User: The target is Gb, from Venturia.

Target sequence: MSIQEKYDDAYKNAKNLKGGDQQDQLDFYGWAKVASGADFAEAKRPGGFDFQGKYKYGAWEKVVMAGLSKERAQEEYVKRFEELKNKHGLKA

Starting nanobody, numbered sequentially along the chain: QVQLVESGGGLVQAGGSLRLSCAASGSISSKATRGWYRQAPGKQRELVAAIASSGKTEYADSVKGRFTLSRDNAKNTVYLQMNSLKPEDTAVYYCNVVYYNTYWGQGTQVTVSS

Model: All structures and outcomes discussed here are computed predictions, and none comes from an experiment.

User: What does the substitution N101L do in the binder's CDR3?

Model: It is expected to enhance affinity, and this candidate becomes the working design. N101 holds the target's Q22 only through a backbone hydrogen bond. Leucine keeps that bond and also packs against Q22, so the gain probably comes from added nonpolar contact.

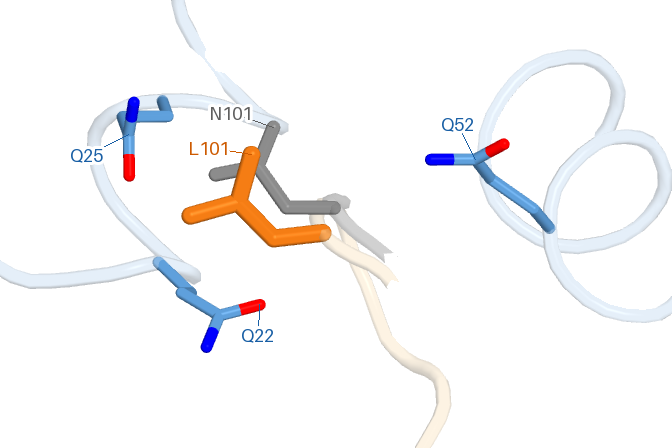
N101L is shown near the target's Q22, Q25 and Q52, with the old side chain gray, the new one orange and target residues blue. Throughout, dashed lines are the polar contacts of just the one model drawn; some don't hold up in repeat predictions, and the text doesn't count them.

User: What about T102L, next door?

Model: The predicted effect is strongly negative, so T102 stays. Threonine only grazes the target's Q52, yet with leucine the binder has no reliable placement. So slight a contact does not explain the loss.

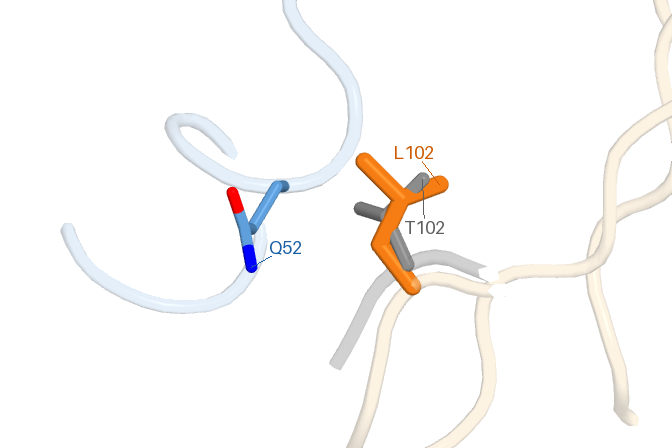
T102L is laid onto the earlier pose, beside the target's Q52.

User: How do A52L and S53G fare together in CDR2?

Model: The calculation favors the pair, and both join the working design. Neither original residue touches the target consistently. L52 now brushes the target's F51, while G53 makes no lasting contact. Elsewhere, the binder's K31 loses its hydrogen bond to the target's Q23, and Y100 stops packing against the target's Q22. These contacts do not account well for the gain, and neither substitution can be credited alone.

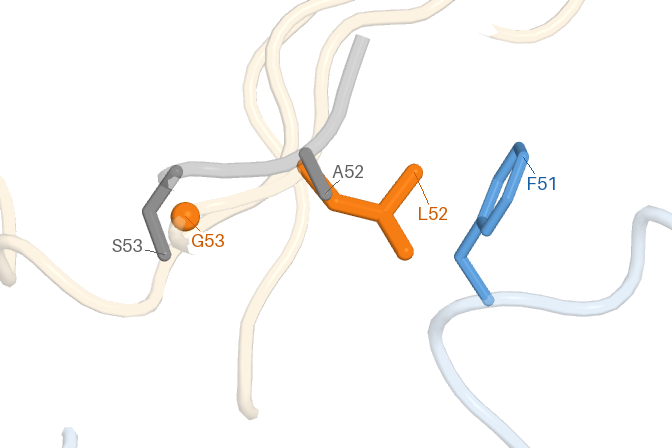
A52L and S53G are shown with the target's F51.

User: And T33P in CDR1, combined with Y99R in CDR3?

Model: This candidate is predicted to be highly deleterious and is set aside. T33 packs against the target's F51 and hydrogen-bonds to its Y55 through both backbone and side chain. Y99 lies against the target's Q22, Q23, L26 and Y55, with a hydrogen bond to Q23. No dependable pose emerges after the change. Proline lacks both a hydroxyl and a backbone NH, and arginine replaces an aromatic ring with a flexible, charged chain, so either could be responsible.

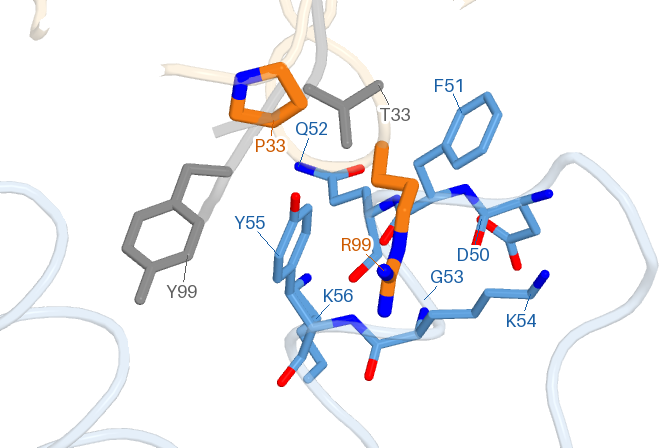
Y99R and T33P are overlaid on the earlier pose, with the target's residues D50 through K56.

User: What happens with V98F in CDR3?

Model: It is expected to reduce affinity sharply, so valine remains. V98 nestles against the target's F51, Q52 and Y55. With phenylalanine the binder adopts a different pose, in which F98 meets the target's Q25, L26, Y29 and K56, the patch Y100 occupies in the working design. The ring is probably too large for valine's place.

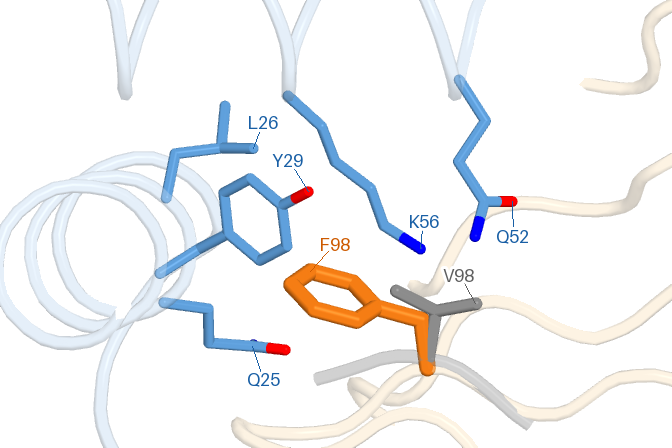
V98F is shown with the old binder laid onto the new pose, near the target's Q25, L26, Y29, Q52 and K56.

User: How does Y100W compare in the same loop?

Model: The predicted effect is positive, and W100 is carried forward. Like tyrosine, it makes backbone hydrogen bonds to the target's Q22 and Q52 and packs against Q25, L26, Y29 and K56. It also restores packing against Q22. The broader indole ring plausibly covers more of this helical surface, where leucine, tyrosine and the carbon stretches of glutamine and lysine offer nonpolar contact.

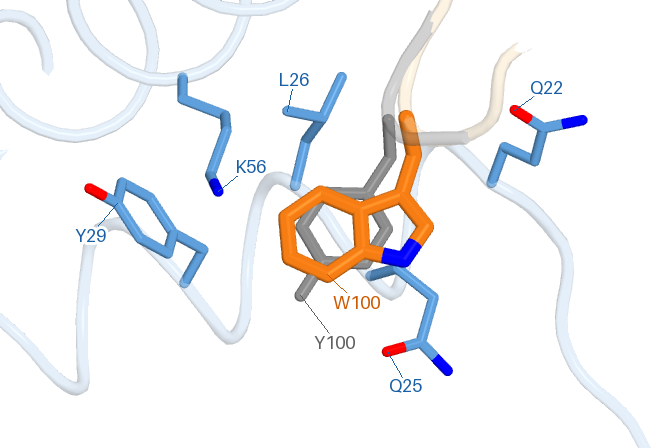
Y100W is shown among the target's Q22, Q25, L26, Y29 and K56.

User: Suppose A32R in CDR1 is paired with V98I.

Model: That pair is heavily disfavored by the calculation, and neither is kept. A32 has only a glancing contact with the target's Y55, while V98 fits against F51, Q52 and Y55. The candidate has no trustworthy pose. Both replacements add bulk near Y55, which may crowd it, but their effects cannot be separated.

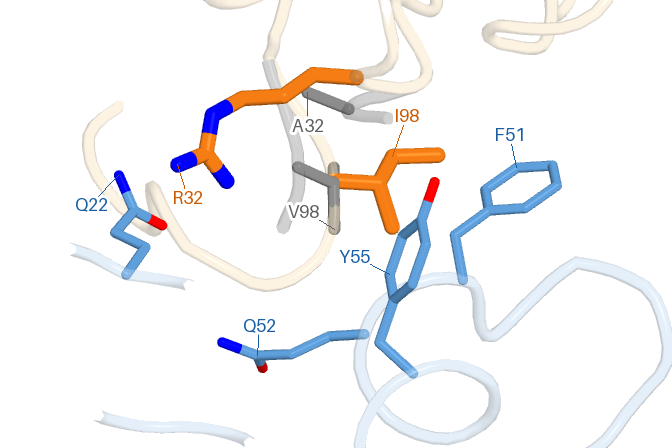
V98I and A32R are placed on the earlier pose, with the target's Q22, F51, Q52 and Y55.

User: What is predicted for W100G?

Model: A large reduction in affinity is expected, and tryptophan stays. Glycine gives up all of the ring's packing and the backbone bond to the target's Q22, retaining just the bond to Q52. The binder's L101 also loses its hold on Q22. New packing appears, with the binder's T33, L101 and Y103 against the target's Y55, Q25 and Q22 respectively, but it apparently cannot replace the ring.

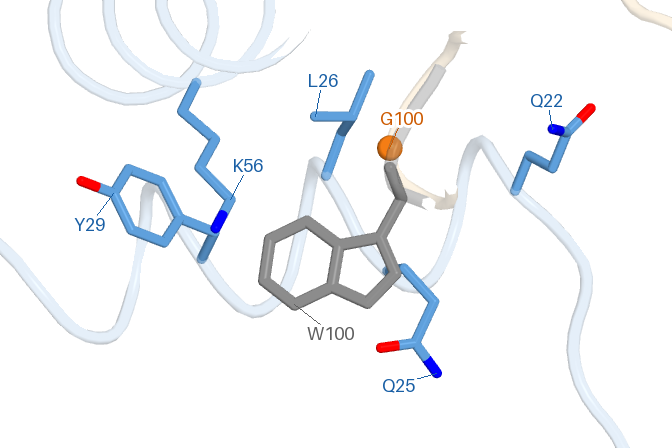
W100G is shown with the target's Q22, Q25, L26, Y29 and K56.

User: What about T33Y together with L101N?

Model: The predicted effect is very negative, leaving the working design unchanged. Without a credible pose, neither T33's contacts with the target's F51 and Y55 nor L101's with Q22 can be traced. L101N undoes an earlier gain, but the starting design docks with asparagine there. That makes the bulky tyrosine the likelier cause of the lost pose, although this candidate does not isolate it.

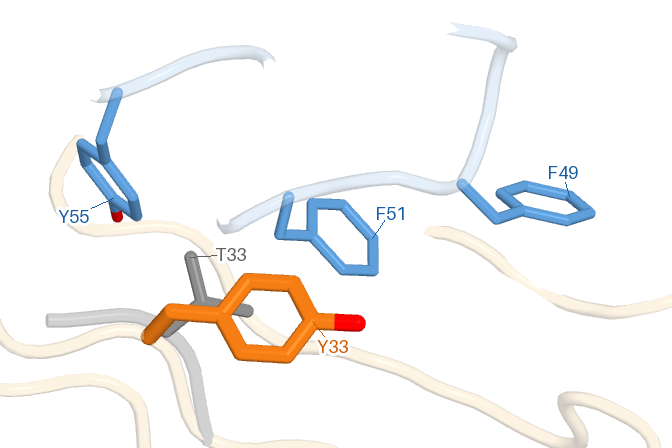
T33Y is superimposed on the earlier pose, near the target's F49, F51 and Y55.

User: How does W100H do?

Model: It is predicted to be strongly deleterious and is dropped. Where tryptophan spans the target's surface from Q22 to K56, histidine yields no settled binding arrangement. Its ring is smaller and more polar, which suggests that aromatic character alone is not enough here.

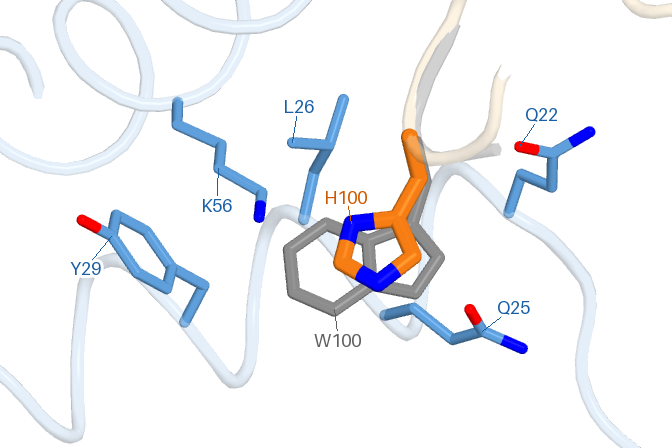
W100H is shown beside the target's Q22, Q25, L26, Y29 and K56.

User: And T33N on its own?

Model: The calculation disfavors it by a wide margin, so threonine is retained. Asparagine still packs against the target's F51, keeps the backbone bond to Y55 and even adds packing there. It loses the side-chain hydrogen bond to Y55, which suggests that threonine's hydroxyl is well placed and hard for an amide to imitate.

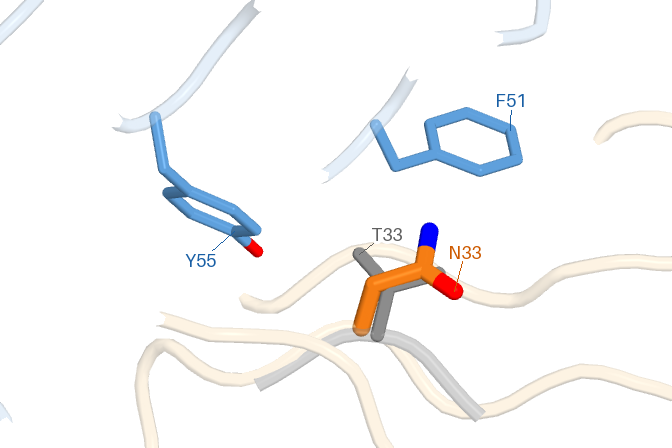
T33N is shown with the target's F51 and Y55.

User: What does W100M give?

Model: It is expected to reduce affinity, though less severely than glycine or histidine, and it is not adopted. Methionine keeps the backbone bonds to the target's Q22 and Q52 and touches the same residues as tryptophan, so contact partners alone do not explain the drop. A flexible nonpolar chain may cover the patch less fully than a rigid, flat ring.

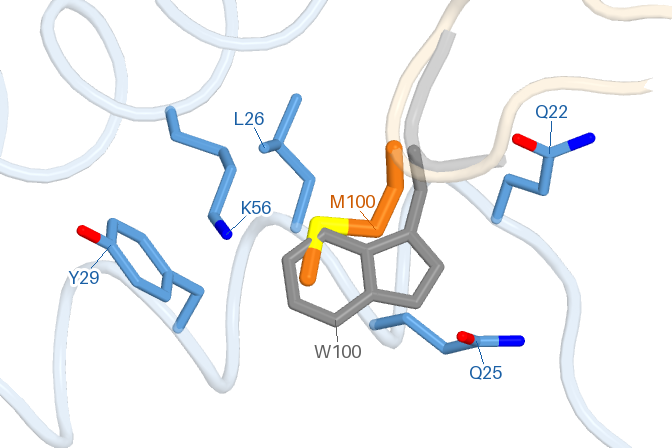
W100M is shown among the target's Q22, Q25, L26, Y29 and K56.

User: What is the effect of T33S?

Model: It is predicted to be very deleterious, and T33 stays. Serine preserves the backbone and side-chain bonds to the target's Y55 and packs against it, but no longer packs against F51. The binder's V98 also loses its packing on Y55. Taken with T33N, this suggests that the position needs both threonine's hydroxyl for Y55 and its methyl group for F51.

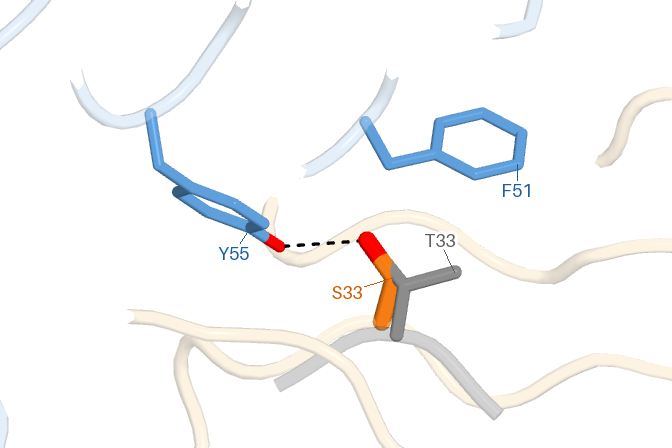
T33S is shown beside the target's F51 and Y55.

User: How about A50F in CDR2?

Model: Affinity is expected to fall steeply, so alanine is kept. A50 sits against the target's F51, and with phenylalanine the binder cannot be placed with any certainty. The target's ring probably already fills this space, leaving no room for another.

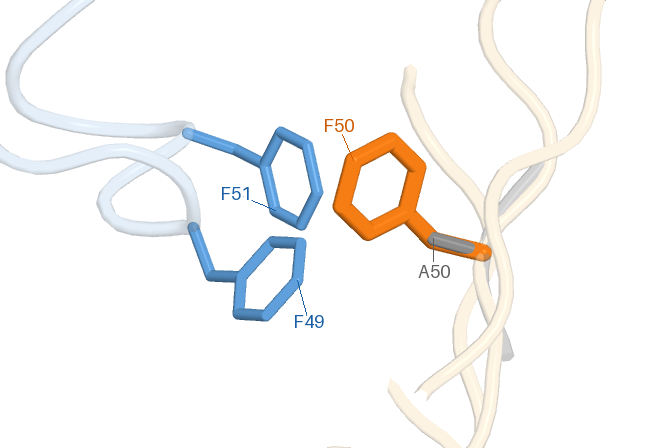
A50F is laid onto the earlier pose, near the target's F49 and F51.

User: What of W100N with Y103R, both in CDR3?

Model: The calculation strongly disfavors them, and both are discarded. W100 packs broadly against the target, whereas Y103 only skims its Q22. No convincing pose remains. A small, polar residue at 100 would fit the pattern seen with histidine, but arginine may contribute too.

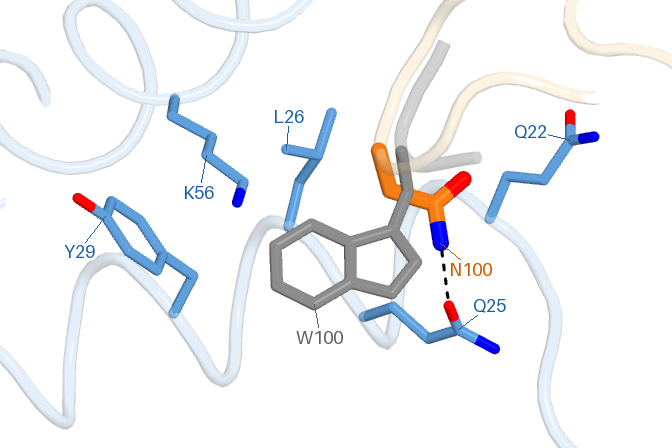
W100N is shown with the target's Q22, Q25, L26, Y29 and K56.

User: And V98I combined with W100V?

Model: The predicted effect is strongly negative, so the working design stands. I98 keeps the target's F51 and Q52 but loses Y55. V100 still meets Q25, L26, Y29 and K56 and bonds to Q52, but loses Q22 entirely. The binder's L101 also lets go of Q22, and Y99 stops packing against Q23. A new backbone bond and packing between the binder's S29 and Q22 apparently do not compensate. CDR3 seems to sit less snugly, though the blame cannot be assigned to either substitution.

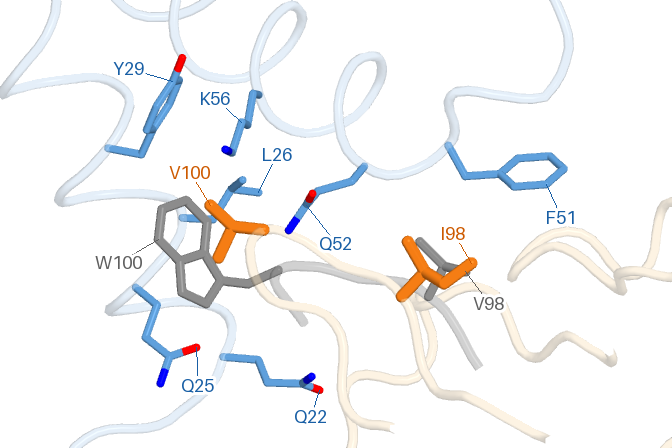
W100V and V98I are shown with the target's Q22, Q25, L26, Y29, F51, Q52 and K56.

User: Which design comes out best overall?

Model: The working design carrying A52L, S53G, Y100W and N101L. It is expected to bind far better than the starting nanobody, and its interface is modelled with confidence.

Final sequence: QVQLVESGGGLVQAGGSLRLSCAASGSISSKATRGWYRQAPGKQRELVAAILGSGKTEYADSVKGRFTLSRDNAKNTVYLQMNSLKPEDTAVYYCNVVYWLTYWGQGTQVTVSS

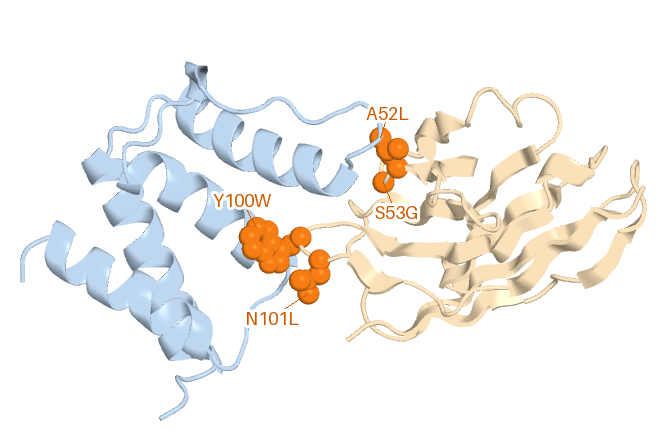
The final complex is shown with the target pale blue, the binder pale orange and side chains that differ from the start as orange spheres.

User: So what does this target want from a binder?

Model: The predictions favor broad side chains against the target's helical patch around Q22 and L26, and compact ones around its F51 and Y55.

On the first patch, binder position 100 does best with a large, mostly nonpolar ring, tryptophan ahead of tyrosine or methionine. Y99 lies alongside and hydrogen-bonds to the target's Q23, though it is never varied alone. Leucine at 101 adds packing on the target's Q22, while the CDR3 backbone bonds to Q22 and Q52.

Around the target's F51 and Y55, the calculation prefers threonine at binder position 33, valine at 98 and alanine at 50. The binder's K31 adds a backbone bond to Y55, and its framework L47 packs against F49 and F51. L52 and G53 are favored as a pair, for unclear reasons.

The predictions argue against small or polar residues at 100, phenylalanine at 50 or 98, leucine at 102, and replacing T33, even with serine.